User: How does this starting antibody Fv sit on its target, a resolvase from a Bacillota bacterium?

Target: MSREFLAAVDPGREKCGLALMSTDGGVVERRVAPRREALALLVQWTETYGVRTVVLGDGTGSKEFAREIEKSPLAGRVRVCVVDERLSTLAARERYFEEHPPRGWRRLLPRSLQVPPVPYDDFVAAILGERFLAQRAAEPGAPDP

Starting design: VH: EVQLVESGGGLVQPGGSLRLSCAASEFTISNSKMSWVRQAPGKGLEWVSVIRPNGNINYADSVKGRFTISRDNSKNTLYLQMNSLRAEDTGVYYCARLLYPYFLYWGQGTLVTVSS VL: DIQMTQSPSSLSASVGDRVTITCQASQDDEMLVNWYQQKPGKAPKLLIFDLSLKPTGVPSRFSASGSGTDFTFTISSLQPEDIATYYCHQLSNGRHTFGQGTRLEIK

Co-folded model of the target and the binder:
Amino acid sequence: MSREFLAAVDPGREKCGLALMSTDGGVVERRVAPRREALALLVQWTETYGVRTVVLGDGTGSKEFAREIEKSPLAGRVRVCVVDERLSTLAARERYFEEHPPRGWRRLLPRSLQVPPVPYDDFVAAILGERFLAQRAAEPGAPDP
Amino acid sequence: EVQLVESGGGLVQPGGSLRLSCAASEFTISNSKMSWVRQAPGKGLEWVSVIRPNGNINYADSVKGRFTISRDNSKNTLYLQMNSLRAEDTGVYYCARLLYPYFLYWGQGTLVTVSS
Amino acid sequence: DIQMTQSPSSLSASVGDRVTITCQASQDDEMLVNWYQQKPGKAPKLLIFDLSLKPTGVPSRFSASGSGTDFTFTISSLQPEDIATYYCHQLSNGRHTFGQGTRLEIK
């Protein structure tokens, strides 16, 4: 049984959301980690799971993180791929509540009034990975040359 | 290449039962959000049910209590058990693999006809 | 339990025309709307996701936008291969909802 894996990262100034994902769409592991620890976790995932692709958003923080990757032990070992990150935080909120349904009286509130009680940067990372997979998978074959 | 192949459709009388199968290839079904979507002849798409990697399930109100979604991971196969069938359940039933909210991969569909 | 109401239910237009399809949600749940194209006899195909994003290879003439309860899908210059039924779609509270569809034909 061969599963291929990718890592998706939502890099912030203080913390990063990270998601380890299989290329068949499953989220294997999610983390919210301090920014300074993110590269070490990615190195661990490359060693443990054979990750060769790191997915980032297209924002300024992600460009800075991509440059950090190129100065790290990951340089030459992973390919950095960029996806559109617009509205990824909004998408991540719904994904968070799919796994953590509201309880009690909060079940009656519209989603727009529900706020995750914890940081969910790891769900933002999962959304980026899913967008990467969706963007490639939804296209029938390679474009004509 | 991801493939989804539905089977088990056919003609059934009202009140009857039918089990649909969806054989998946090129991915592990338990790692994906999987869904059934139906389409009555000449009508629009209607979501039926979803099962998530963690096993959580949702049903459309129109089928809740009559239909059961399930999977057999050893056979990499998704199922839809349809009981107490009604004429309005007639349609093409698609198996779909989702990447979270998006219906990206669809099978060819299998026709279910509920008629006397 | 959000309803998605598409309009028009069918539409006839000439090649080159600008085509606009709308989708209205029954309540504002800050949802992201996706759009699918279904050609006769085929399974649906994702055209636009998360309001306005396009998979690689989707022609530039297709676009979408919206917020709140009002969402719009546009074909800027209709082509013959665009004959299809178009559906909006959303996920809220674990439930998927499609609009009833808009059948598009060439005059």
């Amino acid at each position: 049984m061969s599963r291929e894996f990718l890592a998706a990262v939502d890099p912030g100034r203080e913390k990063c959301g990270l998601a380890l994902m299989s290329t068949d769409g499953g989220v294997v592991e999610r983390r919210v980690a301090p920014r300074r620890e993110a590269l070490a976790l990615l190195v661990q995932w490359t060693e443990t799971y054979g990750v060769r692709t790191v997915v980032l958003g297209d924002g300024t923080g992600s460009k800075e993180f991509a440059r950090e990757i190129e100065k790290s032990p990951l340089a030459g070992r992973v390919r950095v791929c960029v996806v559109d990150e617009r509205l990824s935080t909004l998408a991540a909120r719904e994904r968070y509540f799919e796994e953590h349904p509201p309880r009690g009286w909060r079940r009656l509130l519209p989603r727009s009034l529900q706020v995750p009680p914890v940081p969910y940067d790891d769900f933002v990372a999962a959304i980026l990975g899913e967008r990467f997979l969706a963007q490639r998978a939804a296209e029938p074959g390679a474009p004509d040359p | 290449e991801v493939q989804l192949v539905e089977s088990g459709g056919g003609l059934v009388q009202p009140g009857g039962s039918l089990r649909l199968s969806c054989a998946a290839s090129e991915f592990t079904i338990s790692n994906s959000k999987m869904s059934w979507v139906r389409q009555a002849p000449g009508k629009g798409l209607e979501w039926v049910s979803v099962i998530r990697p963690n096993g959580n399930i949702n049903y459309a109100d129109s089928v809740k209590g009559r239909f059961t979604i399930s999977r057999d991971n050893s056979k990499n196969t998704l199922y839809l058990q349809m009981n107490s069938l009604r004429a309005e359940d007639t349609g093409v039933y698609y198996c779909a693999r989702l990447l979270y909210p998006y219906f990206l991969y669809w099978g060819q569909g299998t026709l279910v006809t509920v008629s006397s | 339990d959000i309803q998605m109401t598409q309009s028009p239910s069918s539409l006839s237009a000439s090649v080159g025309d600008r085509v606009t399809i709308t989708c209205q949600a029954s309540q504002d749940d800050e949802m992201l709307v996706n759009w699918y194209q279904q050609k006769p006899g085929k399974a649906p195909k994702l055209l636009i996701f998360d309001l306005s994003l396009k998979p690689t290879g989707v022609p530039s003439r297709f676009s979408a936008s919206g917020s709140g309860t009002d969402f719009t899908f546009t074909i800027s210059s209709l082509q013959p291969e665009d004959i299809a039924t178009y559906y909006c779609h959303q996920l809220s509270n674990g439930r998927h909802t499609f609009g009833q569809g808009t059948r598009l034909e060439i005059k």

Model: All structures and outcomes here are computed, not measured. Numbering is sequential along each chain; residues marked heavy or light are the binder's, and the rest are the target's.

The Fv lies across helical stretches around E94 and A134, with heavy Y100 between them. Heavy K33 and heavy R52 form salt bridges with E98, light E30 with R93, and light D50 with R131. Heavy CDR-H1 reaches the loop at D24.

User: How is the favourability of binding affected by heavy S to A at position 32 with heavy Y to H at position 100?

Model: It is predicted to be about the same, so the parent sequence stays. Heavy A32 lacks the hydroxyl that bonded to D24's backbone. Heavy H100 gives up tyrosine's packing on I127 and E130 but hydrogen-bonds to E98, perhaps an even trade.

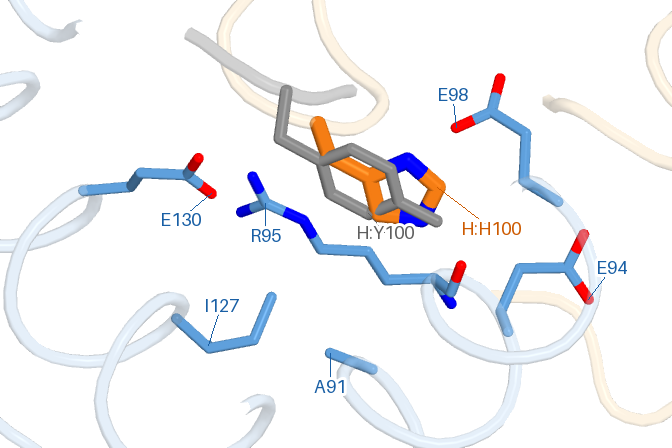
Heavy Y to H at position 100 near R95, E98 and I127, with the old side chain gray, the new orange and target residues blue. The close-ups each come from a single predicted structure, whose polar contacts are dashed; some don't hold up in repeat predictions, and the text doesn't count them.

User: Can a mutant with heavy Y to H at position 100 and light L to F at position 91 out-bind the parent sequence?

Model: Yes, it is predicted to, and it becomes the parent sequence. Heavy H100 again bonds to E98. Light L91 packed only on E94, while the broader phenylalanine also covers E98. The ring may help, though neither swap is tested alone.

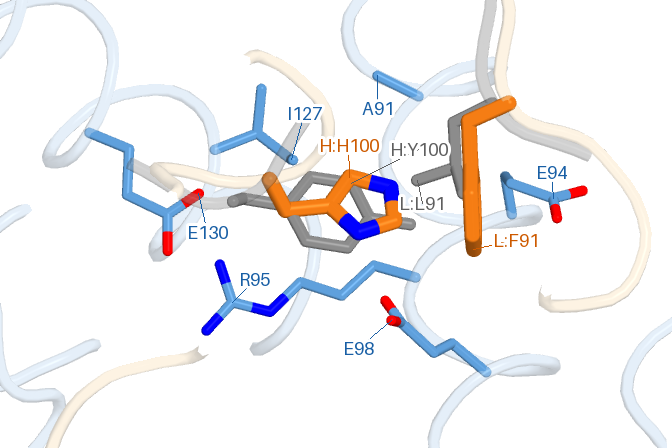
Heavy Y to H at position 100 and light L to F at position 91, with E94, R95 and E98.

User: What's the likely effect of light E to I at position 30 and light F to T at position 49?

Model: Likely a large loss in binding. Light I30 packs on L90 but cannot keep the salt bridge to R93. Light F49, a framework residue, lay against R131, A134 and Q135, where the short threonine finds no lasting contact. Either loss could be responsible.

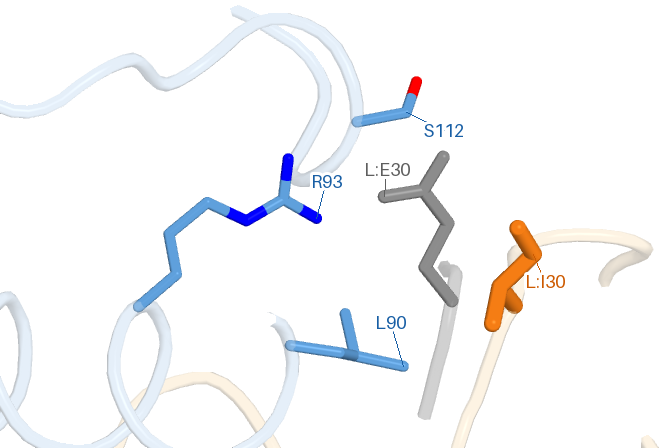
Light E to I at position 30, with L90, R93 and S112.

User: If built, would a mutant with light L to K at position 53 and light P to N at position 55 beat the parent sequence?

Model: Probably not; it is predicted to fall far short. Light L53 packed on D84 and R131, while light P55 only grazed the target. The mutant has no reliable modelled placement, so repulsion between the lysine and R131 is only a guess.

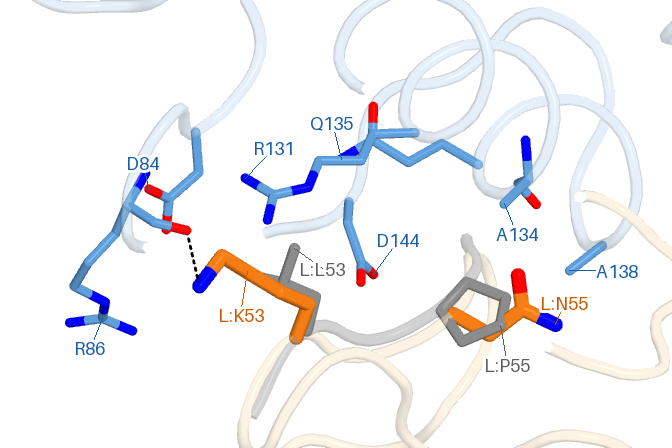
Light L to K at position 53 and P to N at position 55, with D84, R131 and A134.

User: Does binding get worse or better with heavy H to A at position 100 and light L to F at position 53?

Model: Worse, most likely. Heavy A100 loses the E98 hydrogen bond and only brushes R95 and E130. Light F53 keeps leucine's contacts and adds R86, so the emptied space at heavy 100 is the likelier cause.

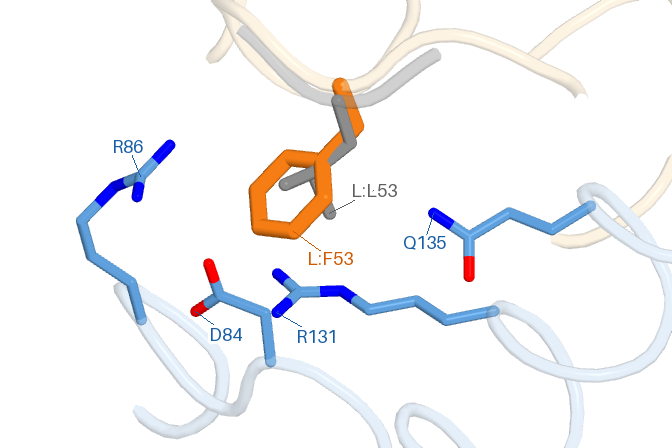
Light L to F at position 53, with D84, R86 and R131.

User: Does heavy H to K at position 100, with light S to E at position 92, improve affinity?

Model: No, predicted affinity drops sharply. Heavy K100 trades the E98 bond for a salt bridge with E99, but lies against the positively charged R95. Light 92 moves from skimming E94 to packing on R111, and light D29 loses its bond to R111's backbone. A new salt bridge does not guarantee a gain.

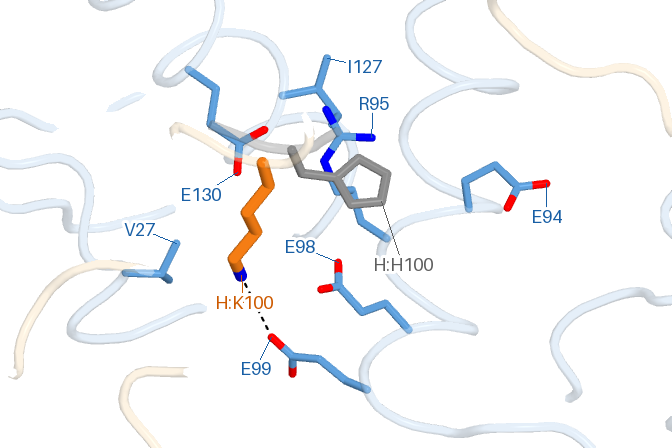
Heavy H to K at position 100, with R95, E98 and E99.

User: How is binding affected by heavy T to L at position 28 and light D to L at position 50?

Model: Predicted binding goes down steeply, and the complex cannot be modelled with confidence. Heavy T28 bonded to D24 through its backbone, which leucine could also do. Light D50 paired with R131 through its charge, which leucine cannot replace, making that swap the stronger suspect.

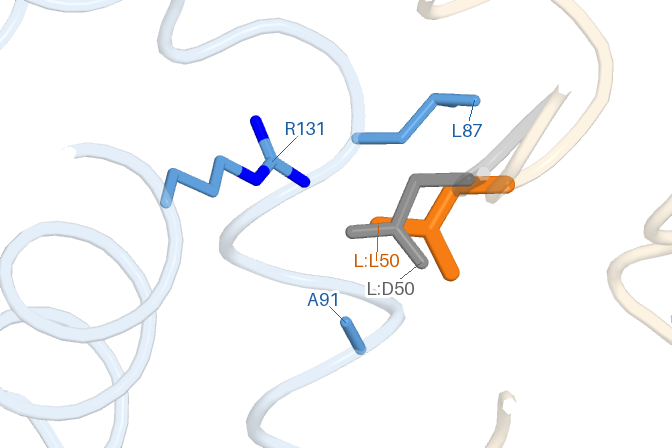
Light D to L at position 50, with L87, A91 and R131.

User: Can heavy K to N at position 33 with light F to Y at position 91 out-bind the parent sequence?

Model: No, it falls far short in the predictions. The shorter, neutral heavy N33 loses lysine's packing and salt bridge with E98. Light Y91 stays on E94 and hydrogen-bonds to E98 instead of packing there, apparently no substitute for the charge pair.

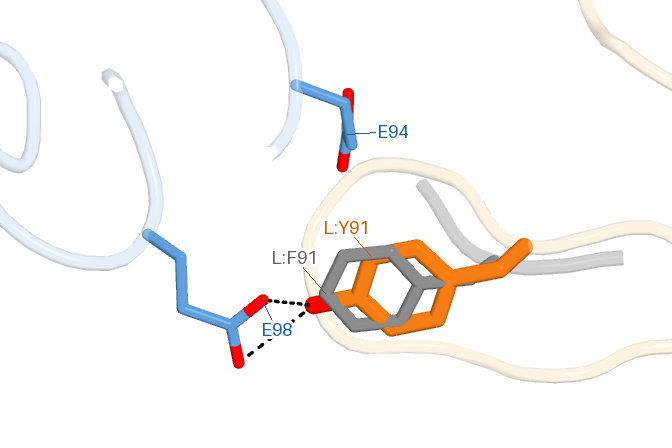
Light F to Y at position 91, with E94 and E98.

User: What's the likely effect of light P to R at position 55 and light S to N at position 92?

Model: Likely a gain in binding, and this becomes the parent sequence. Where proline hardly reached the target, light R55 hydrogen-bonds to the backbone of A134 and A137. Arginine suits a helix end, where carbonyls are exposed. Light N92, like serine, makes only faint contact, so the arginine plausibly contributes more.

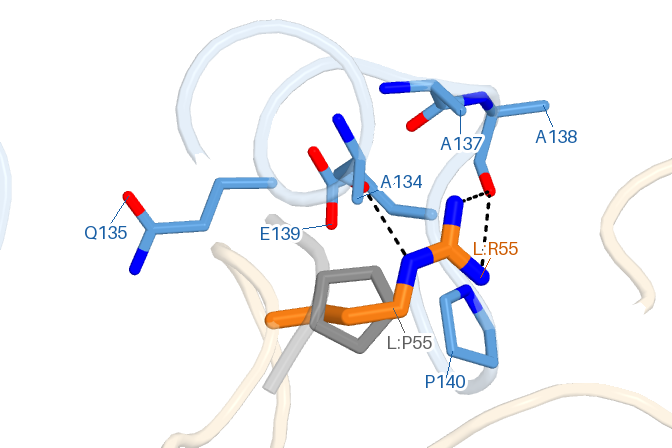
Light P to R at position 55, with A134, A137 and E139.

User: Would a mutant with heavy L to V at position 104 and light D to E at position 29 beat the parent sequence?

Model: Probably not; it would fall short. Heavy L104 packed on A134, which the shorter valine scarcely reaches. Light E29 keeps aspartate's hydrogen bonds to R111 and S112 but stops packing on R111. Both swaps keep the chemistry, so side-chain length may matter.

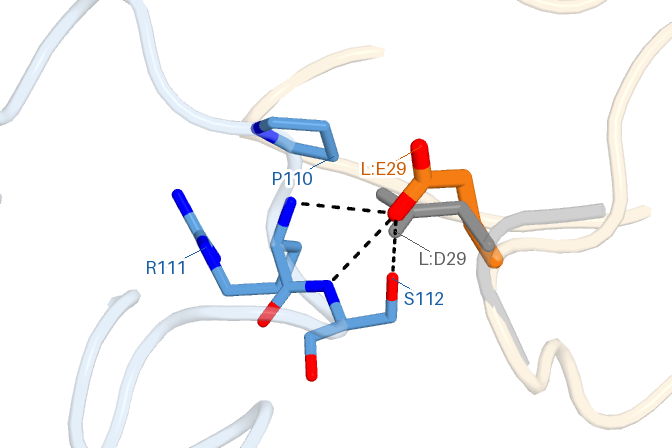
Light D to E at position 29, with P110, R111 and S112.

User: Is binding worse or better with light R to K at position 55 and light F to L at position 91?

Model: Most likely neither, so the parent sequence stays. Light K55 loses the backbone bonds to A134 and A137, and light L91 keeps E94 but loses E98. The contacts don't explain the tie, which cautions against calling either original residue essential.

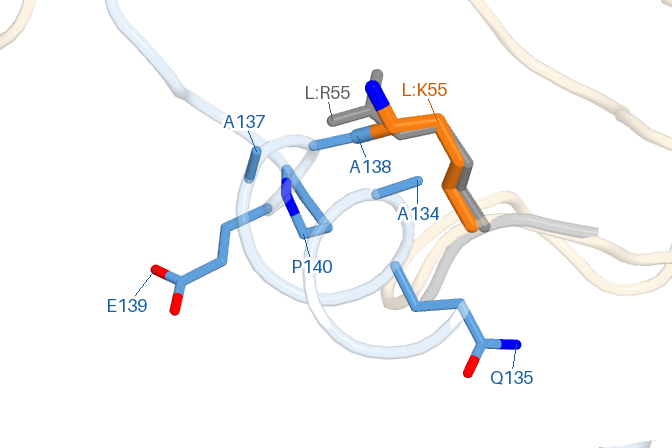
Light R to K at position 55, with A134, Q135 and A137.

User: Does heavy L to D at position 104, with light F to L at position 49, improve affinity?

Model: No, computed affinity drops. Heavy D104 leaves the nonpolar A134 and drifts near the like-charged E139. Light L49 only grazes R131 and Q135, where the ring packed. Both swaps seem to loosen the fit against this helix.

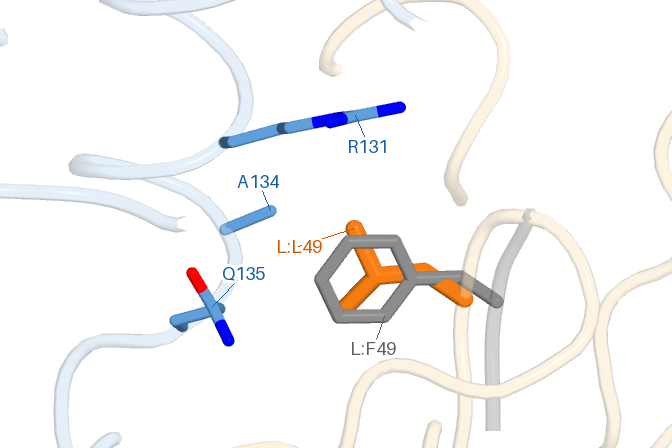
Light F to L at position 49, with R131, A134 and Q135.

User: How is binding affected by light F to T at position 49 and light L to S at position 53?

Model: It is predicted to go down greatly. Both original side chains packed on R131, and neither small, polar replacement does. Arginine's long stem and flat tip offer a packing surface, which this mutant probably leaves uncovered.

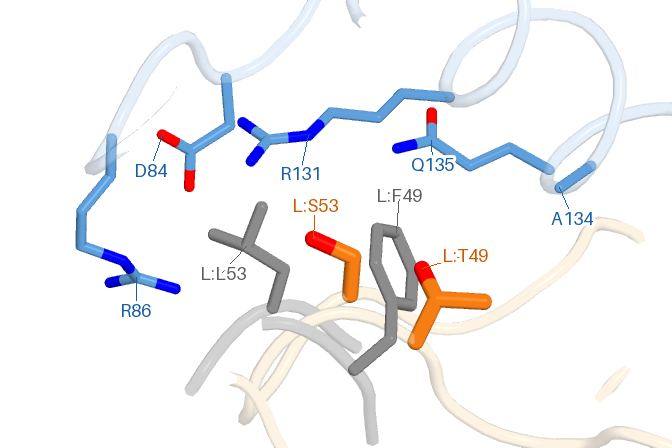
Light F to T at position 49 and L to S at position 53, with D84, R131 and Q135.

User: Can heavy P to A at position 101 with light S to D at position 52 out-bind the parent sequence?

Model: Yes, by prediction it can, and it is carried forward as the parent sequence. Light S52 only brushed R86, whereas aspartate forms a salt bridge. Heavy 101 has no stable target contact either way, but heavy H100 shifts from R95 onto A91, I127 and E130. Removing proline may free the loop, so either swap could contribute.

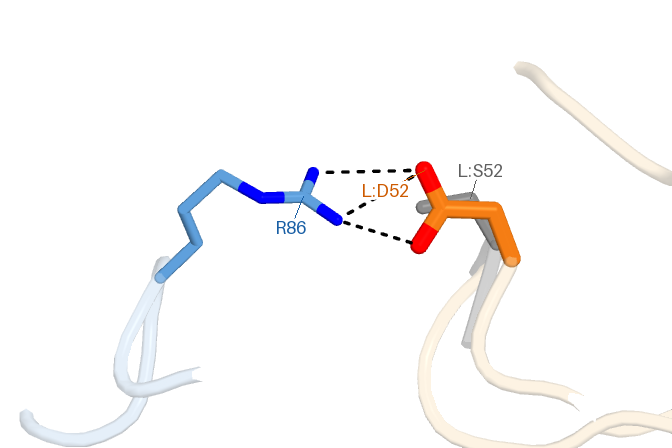
Light S to D at position 52, with R86.

User: What's the likely effect of light L to R at position 51 and light R to W at position 55?

Model: Likely a loss in binding. Light R51 packs on L87, which leucine hardly touched. Light W55 packs on A134, A137 and A138 but forfeits arginine's backbone bonds and the salt bridge it makes with E139 in this parent sequence. The added packing apparently does not compensate.

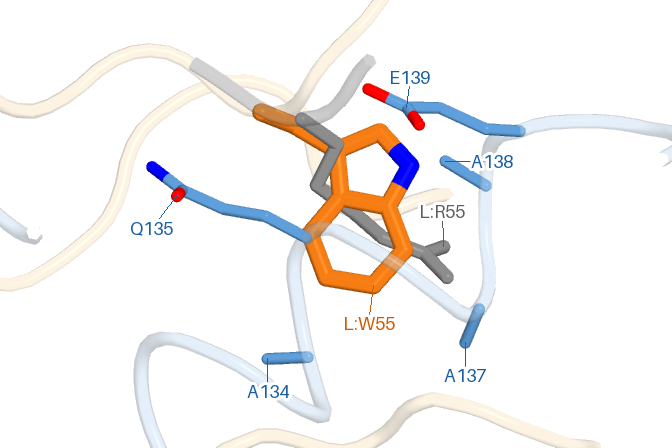
Light R to W at position 55, with A134, A137, A138 and E139.

User: Would a mutant with light D to S at position 52 and light R to E at position 55 beat the parent sequence?

Model: Probably not; it is expected to bind less well. Light S52 gives up the R86 salt bridge. Light E55 packs on A138 but cannot donate hydrogen bonds to the backbone or pair with E139. Both swaps remove a charge match, so the blame cannot be divided.

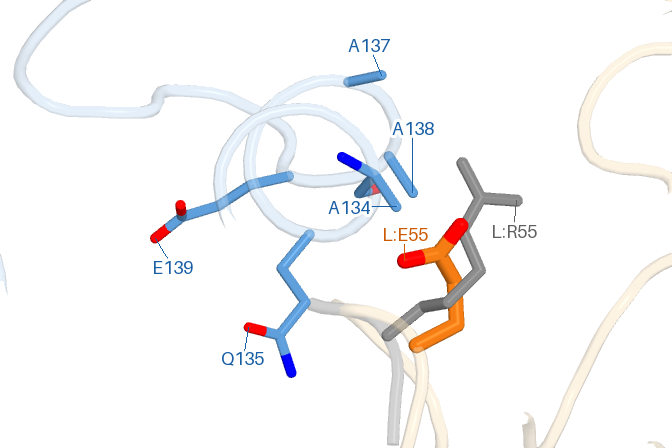
Light R to E at position 55, with A134, A138 and E139.

User: Does binding get worse or better with light D to E at position 50 and light L to Y at position 51?

Model: Worse, most likely. Light E50 keeps the R131 salt bridge but loses aspartate's packing there. Light Y51 gains contact with L87 while light L32 loses it. The larger side chains may disturb a close fit.

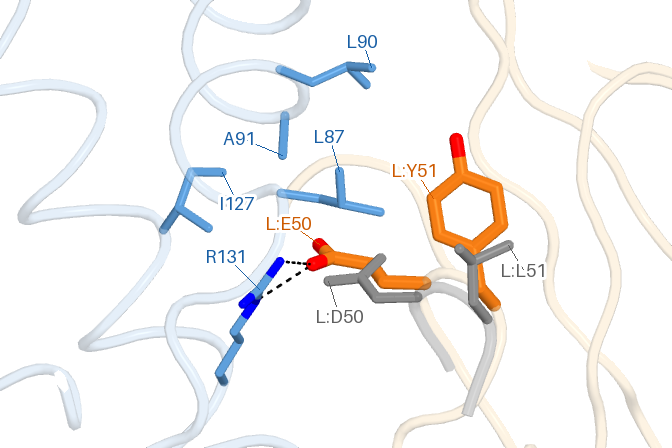
Light D to E at position 50 and L to Y at position 51, with L87, A91 and R131.

User: Which design comes out best, and what does this target want?

Model: The best carries heavy H100 and A101 with light D52, R55, F91 and N92. It is predicted to bind far better than the start, with a confidently modelled interface.

Final design: VH: EVQLVESGGGLVQPGGSLRLSCAASEFTISNSKMSWVRQAPGKGLEWVSVIRPNGNINYADSVKGRFTISRDNSKNTLYLQMNSLRAEDTGVYYCARLLHAYFLYWGQGTLVTVSS VL: DIQMTQSPSSLSASVGDRVTITCQASQDDEMLVNWYQQKPGKAPKLLIFDLDLKRTGVPSRFSASGSGTDFTFTISSLQPEDIATYYCHQFNNGRHTFGQGTRLEIK

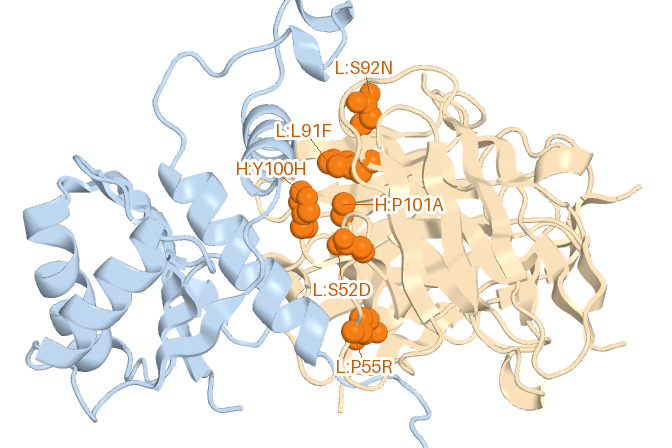
The final complex, with the target pale blue, the binder pale orange and side chains that differ from the start as orange spheres.

The predictions favor matched charges: acidic light D50, D52 and E30 facing R131, R86 and R93, and basic heavy K33 and R52 facing E98. They favor light R55 near the helix end and E139, though lysine ties in one mutant.

For packing, they favor aromatic light F49 and nonpolar light L53 over R131, heavy L104 against A134, and a ring at heavy 100 between the helices. Light D29 holds the loop at R111 and S112, while light 91 seems to accept phenylalanine or leucine against E94.

With the caveat that every swap comes paired, the predictions argue against shrinking those packing residues, removing the charge pairs, lengthening light D29 or D50, enlarging light L51, or placing lysine at heavy 100 or light 53.